Our target is a HEPN domain-containing protein from Thermus. Its site is a mostly helical surface with adjoining loops, where hydrophobic side chains lie among charged ones.

Here is the target sequence: MSVEKRLREAHRWLAQAWDDREAGEALLERGKHAQTAFLAQQAGEKALKALWIALGLDPWGQSLARLLRDLPPEEAKKALEDAQTILKAVEVRLGKG

And here is the starting minibinder, 85 residues long: SEEALVAAVFAGPDDPQPLLREVGRFTSAEFQHFMVLAIDETVARDDAIGDSDSEDARATRRNASDLLQFLLEAWRFYIRGLAQR

Co-folded model of the target and the binder:
């Protein structure tokens, strides 16, 4: 797969990661903290997979178990913020073309 | 410290579990700092080898793949740690 094709695929994963974070934010506002935590986890994992793909590494690592728990509102918010930090870091590195 | 943890991960530990448990106790600020440092270092090492196919470059790619696997597990441990606080 060419570098350009890897970067396009990586950006597709990042777009999905951002969509998951946005959905998590909407669910947080509705008090759905377990679903918020799940989407935050998915967002972070998709961002890391995007980096993996962009670097041309094998994307088939460990199957990721999902964390579905009732987090306190503050912890669910922290999870979404942390996912956003991962997303931004990966996005900056991929955008350095 | 986050910097010491990044260095420990790049050293290629025989058993990553103690490092993963340390990540699980991080505050949000500590975790964010750790992840940014680790991502930046991974990309910097990949940039340095470019498209080389030398044995050194292949070893670097294997290490980078192992590191990204660690970061995925670290993210999972961190989320579980949040649920237990």
């Amino acid at each position: 797969m060419s570098v350009e094709k890897r970067l396009r695929e990586a950006h597709r994963w990042l777009a999905q990661a951002w969509d998951d974070r946005e959905a998590g934010e909407a669910l947080l506002e509705r008090g759905k903290h377990a679903q918020t935590a799940f989407l935050a986890q998915q967002a972070g994992e998709k961002a890391l997979k995007a980096l993996w793909i962009a670097l041309g590494l094998d994307p088939w690592g460990q199957s990721l178990a999902r964390l579905l728990r009732d987090l306190p509102p503050e912890e669910a918010k922290k999870a979404l913020e942390d996912a956003q930090t991962i997303l931004k870091a990966v996005e900056v590195r991929l955008g350095k073309g | 410290s986050e910097e010491a943890l990044v260095a420990a991960v790049f050293a290629g530990p025989d058993d990553p579990q103690p490092l993963l448990r340390e990540v699980g106790r991080f505050t949000s600020a500590e975790f964010q700092h750790f992840m940014v440092l680790a991502i930046d270092e991974t990309v910097a090492r990949d940039d340095a080898i470019g498209d080389s196919d030398s044995e050194d470059a292949r070893a670097t790619r294997r290490n980078a793949s192992d590191l990204l696997q660690f970061l995925l597990e670290a993210w999972r441990f961190y989320i579980r740690g949040l649920a237990q606080r």

Every structure and outcome here comes from prediction, with nothing measured.

## Mutant 1: R76G and I79L

We begin on binder helix 4, where Arg76 rests against target Leu64 and Ile79 against target Ala79. In this model, R76G with I79L appears to leave the binder far better at binding. Gly76 makes no lasting contact, while Leu79 reaches target Gln41, Leu68 and Ala79. Better packing may help, though we cannot separate the substitutions. Both enter the current lead.

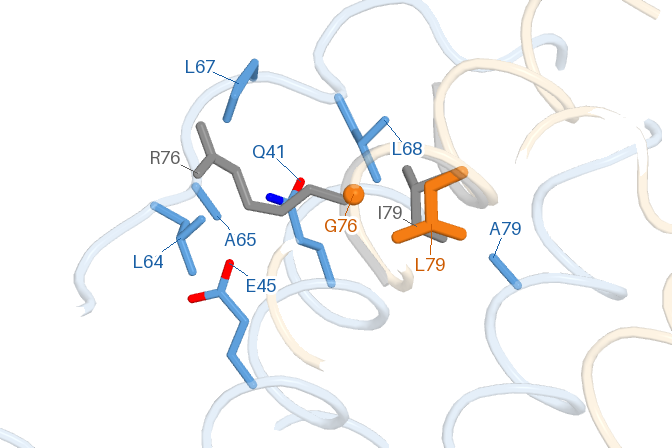
I79L and R76G near target Gln41, Leu64, Leu68 and Ala79, with old side chains gray, new ones orange and target residues blue. Dashes in these pictures mark polar contacts in a single prediction; the text follows the consensus of the predictions, so the two can differ.

## Mutant 2: M35R

Met35, on binder helix 3, lies against target Leu48 and Ile86. The binder with M35R is predicted to underperform the current lead badly. No reliable bound arrangement emerges, probably because this greasy patch cannot accommodate a charge.

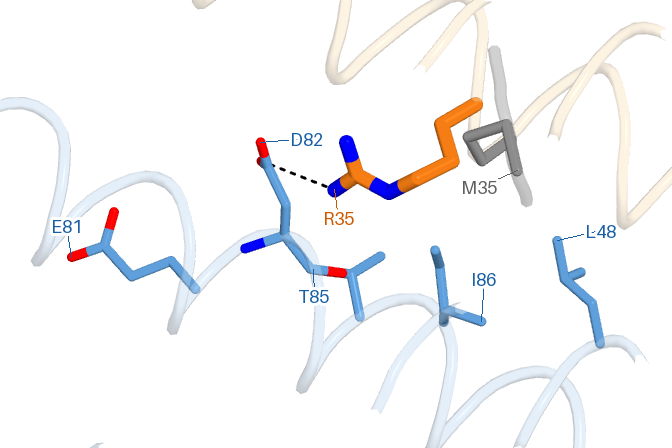
M35R beside target Leu48 and Ile86.

## Mutant 3: E73I

Back on helix 4, binder Glu73 touches target Leu64. The binder bearing E73I is expected to stick far less well than the current lead. Isoleucine only grazes that leucine, a small change that hardly explains so large a loss.

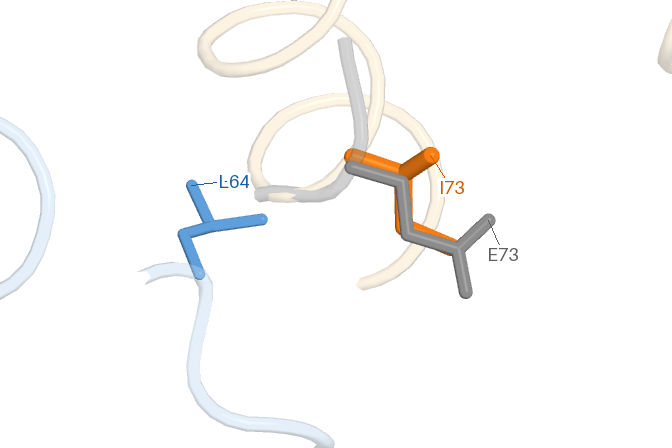
E73I beside target Leu64.

## Mutant 4: L72F

Next door, binder Leu72 meets target Glu45, Leu48 and Leu64. When we assess L72F, the modelled binder performs much like the current lead. The ring trades target Leu64 for Lys49 and Trp52, apparently an even exchange, and leucine stays.

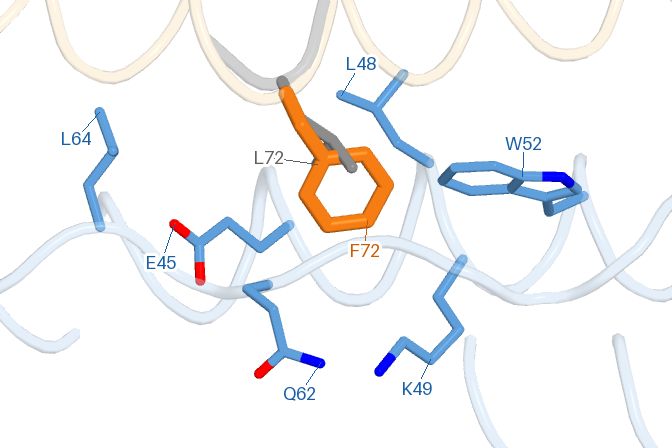
L72F among target Glu45, Leu48, Lys49 and Trp52.

## Mutant 5: V36W

Val36, on binder helix 3, just brushes target Thr85 and Ala89. So, V36W versus the current lead: they are predicted to bind about equally. Tryptophan settles against target Lys88 and Ala89, but this contact may be too peripheral to matter. Valine stays.

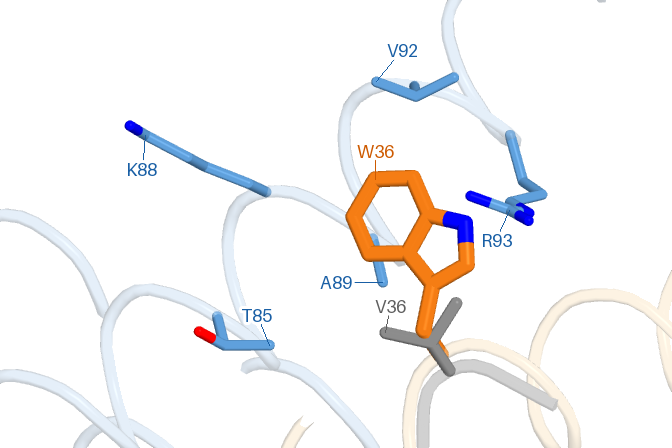
V36W near target Thr85, Lys88 and Ala89.

## Mutant 6: Q69N

Gln69, on binder helix 4, leans on target Trp52. As a variant of the current lead, Q69N is computed to be about as effective. The shorter amide only skims target Trp52 and Gln62, suggesting the original contact contributes little. Glutamine stays.

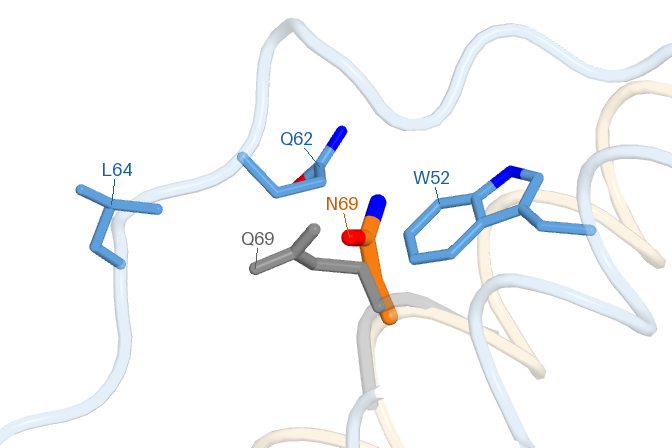
Q69N near target Trp52 and Gln62.

## Mutant 7: I39N and W75E

On binder helix 3, Ile39 contacts target Leu51 and Ala89. On helix 4, Trp75 nestles among target Gln41, Gly44, Asp82, Ala83 and Ile86, hydrogen-bonding to the Gln41 backbone. In this model, I39N with W75E appears to leave the binder far worse at binding. It finds no dependable placement. Burying polar groups is a likely cost, but either substitution could be responsible.

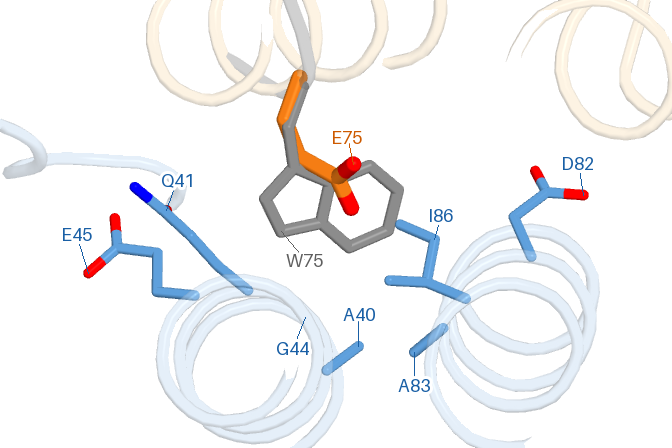
W75E, overlaid on the earlier design's pose, near target Gln41, Asp82 and Ile86.

## Mutant 8: R61I

Arg61, on binder helix 4, makes only glancing contact with target Leu57. The binder with R61I falls far short of the current lead in predicted binding. Its placement becomes uncertain, and that faint contact does not tell us why.

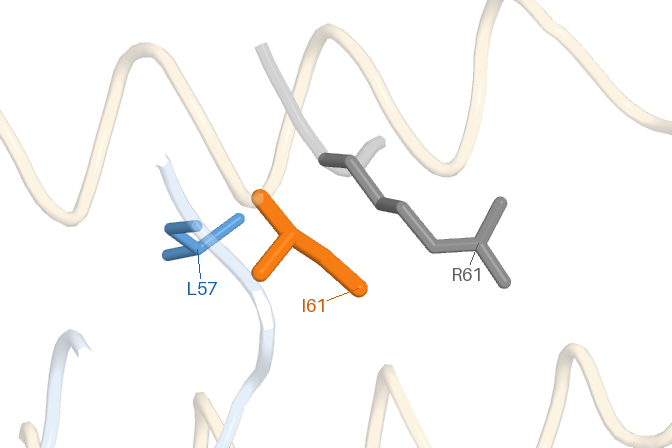
R61I, overlaid on the earlier design's pose, beside target Leu57.

## Mutant 9: F31R

Phe31, on binder helix 3, covers target Asp82 and Ile86. The binder bearing F31R is predicted to stick far more weakly than the current lead. Arginine finds no stable partner, binder Met35 loses target Leu48, and binder Leu82 loses target Glu75 and Lys78. The ring probably helps seat both helices.

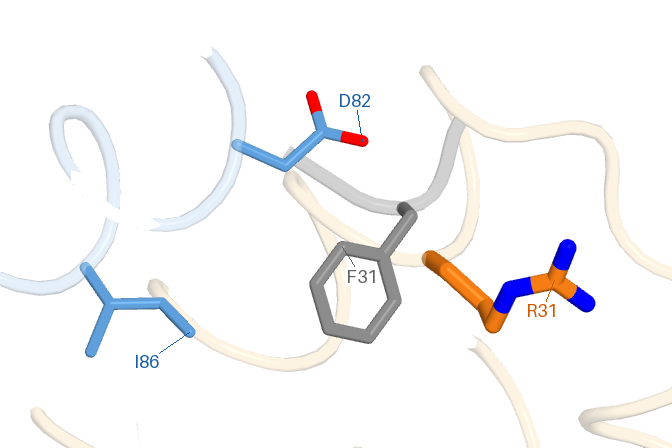
F31R beside target Asp82 and Ile86.

## Mutant 10: A64L

Ala64, on binder helix 4, scarcely reaches target Leu57. When we assess A64L, the modelled binder outperforms the current lead. Binder Leu64 and Leu68 now both press on target Leu57, so the larger side chain plausibly fills a hydrophobic gap. We carry A64L forward.

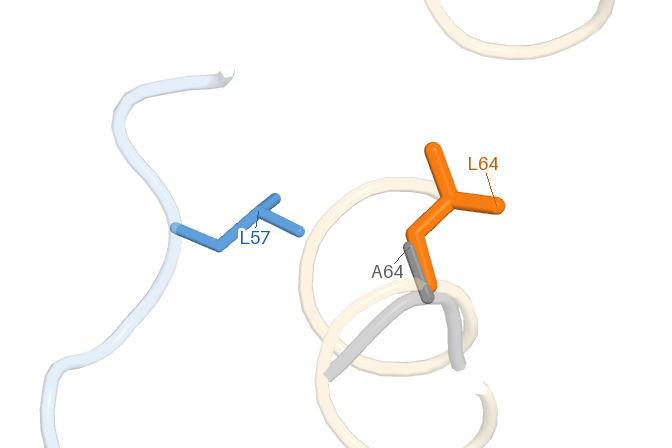
A64L beside target Leu57.

## Mutant 11: V43T and Q69F

Binder Val43, on helix 3, touches target Arg93, while binder Gln69 still meets target Trp52. So, V43T with Q69F versus the current lead: the mutant is predicted to bind much more weakly. Threonine keeps its partner, and phenylalanine shifts to target Trp60. Added polarity or added bulk could be the cause; we cannot tell which.

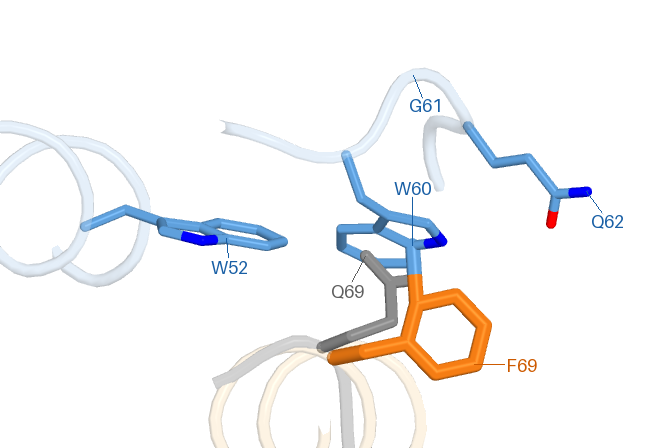
Q69F near target Trp52 and Trp60.

## Mutant 12: W75N

Now binder Trp75 changes alone, in its niche between target Gln41 and Ile86. As a variant of the current lead, W75N is expected to be about equally effective. Asparagine hardly touches target Gln41 and Glu45. Contacts shift elsewhere, with binder Ile39 gaining target Leu48 and Arg93, which may compensate. Tryptophan stays, although it looks replaceable.

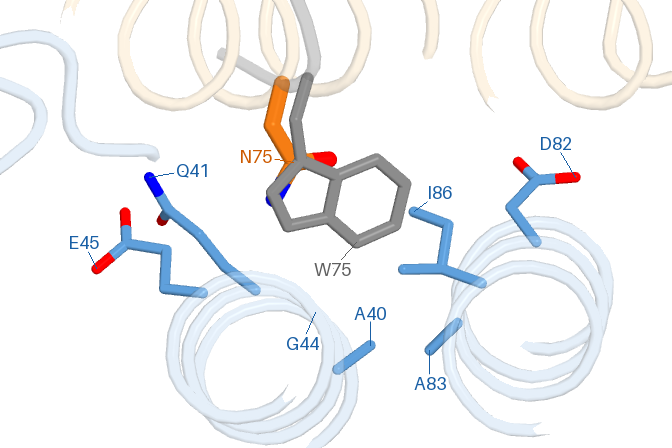
W75N among target Gln41, Glu45, Asp82 and Ile86.

## Mutant 13: R80E

Arg80, on binder helix 4, sits close to target Arg66. In this model, R80E appears to leave the binder better at binding. Glutamate forms a salt bridge with Arg66, likely turning repulsion into attraction, though packing also shifts around binder Ile39, Thr42 and Leu68. R80E joins the current lead.

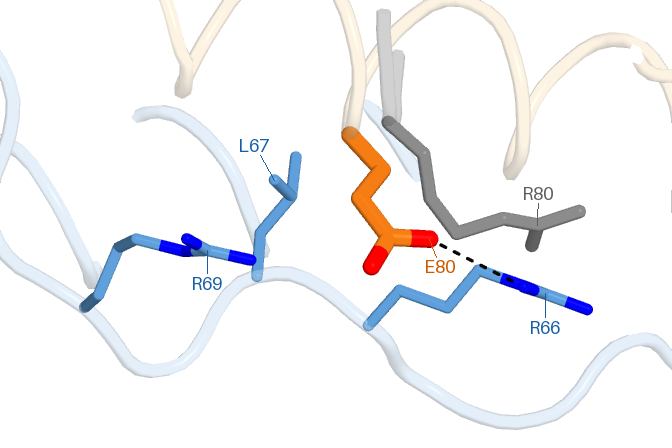
R80E near target Arg66, Leu67 and Arg69.

## Mutant 14: L68Y and A83G

On binder helix 4, Leu68 contacts target Leu48, Trp52 and Pro59, and Ala83 contacts target Leu71. The binder with L68Y and A83G roughly matches the current lead in predicted binding. Tyrosine adds target Lys49, Trp60 and Gly61, but glycine nearly loses its partner and binder Ile39 releases target Arg93. Gains and losses may cancel, and neither substitution is kept.

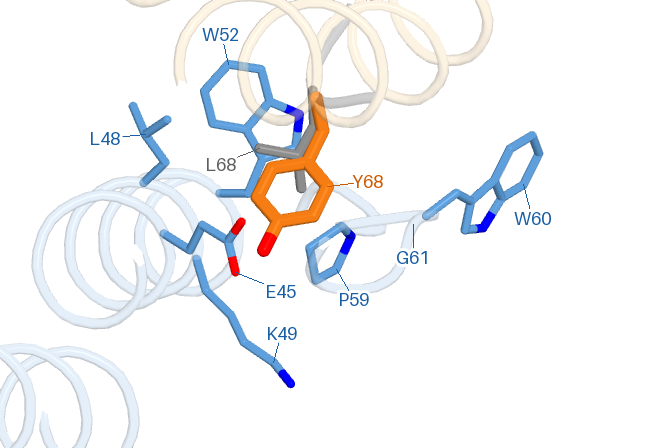
L68Y among target Leu48, Trp52, Pro59 and Trp60.

## Mutant 15: L72F and L82W

Binder Leu72 now meets target Glu45, Leu48, Gly61 and Gln62. Farther along helix 4, Leu82 meets target Glu75, Lys78 and Ala79. The binder bearing L72F and L82W is predicted to stick far worse than the current lead. Phenylalanine swaps the loop for target Lys49 and Trp52, tryptophan loses target Ala79, and binder Leu64 loses its backbone hydrogen bond to target Trp52. Suspicion falls on the bulky tryptophan, since L72F alone is neutral, albeit in an earlier lead.

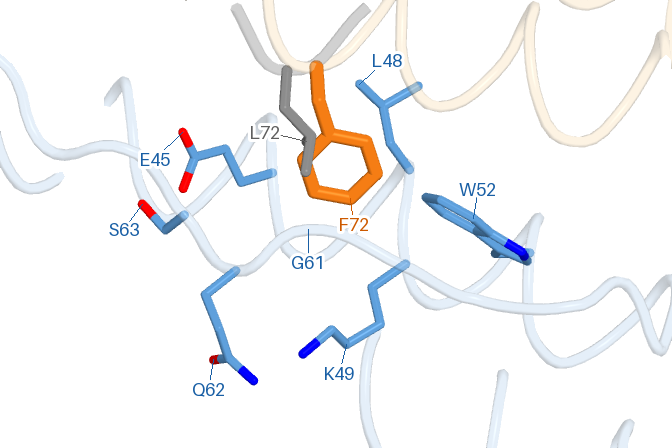
L72F near target Leu48, Lys49, Trp52 and Gln62.

## Mutant 16: D46V

Asp46, on binder helix 3, lies against target Leu55. When we assess D46V, the modelled binder performs about like the current lead. Valine adds target Leu57, while binder Val43 moves from target Leu51 to Leu55, perhaps for no net gain. Aspartate stays.

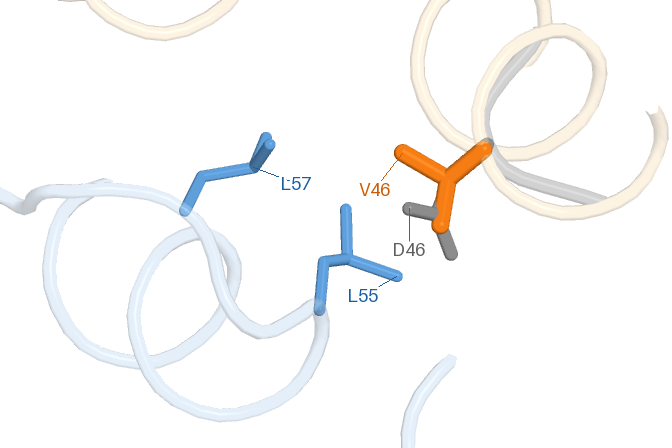
D46V beside target Leu55 and Leu57.

## The design and its interface

The best of the series is mutant 13, carrying A64L, R76G, I79L and R80E, and it is predicted to bind far better than the start.

Here is its sequence: SEEALVAAVFAGPDDPQPLLREVGRFTSAEFQHFMVLAIDETVARDDAIGDSDSEDARATRRNLSDLLQFLLEAWGFYLEGLAQR

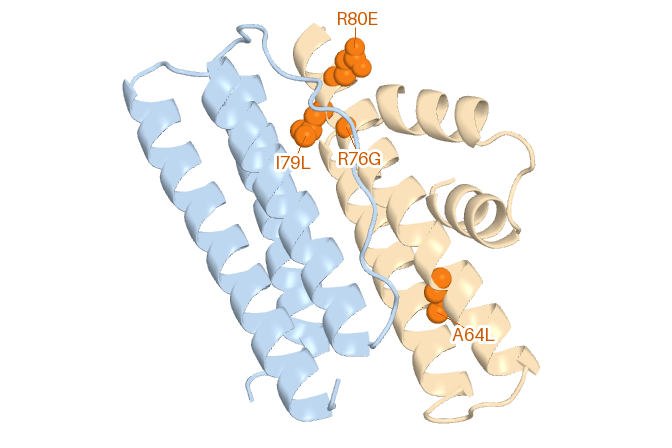
The whole complex, with the target pale blue, the binder pale orange and side chains that differ from the start as orange spheres.

So what does this target want? On binder helix 3, the predictions favor hydrophobic Phe31 and Met35 over the target's Leu48 and Ile86 patch. Around them, binder Ser28 and Gln32 hydrogen-bond to target Asp82, and binder Asp40 pairs with target Arg93, though no mutant tests these links.

On helix 4, they favor leucine at 64 against target Leu57, an acid at 80 facing target Arg66, and Gly76 together with Leu79. Binder Trp75 is well packed, yet asparagine does about as well.

They disfavor arginine at binder positions 31 and 35, isoleucine at 61 and 73, and the pairs I39N with W75E, V43T with Q69F, and L72F with L82W. And in these mutants, larger rings at 36, 68 and 72 touch more of the target without improving predicted binding.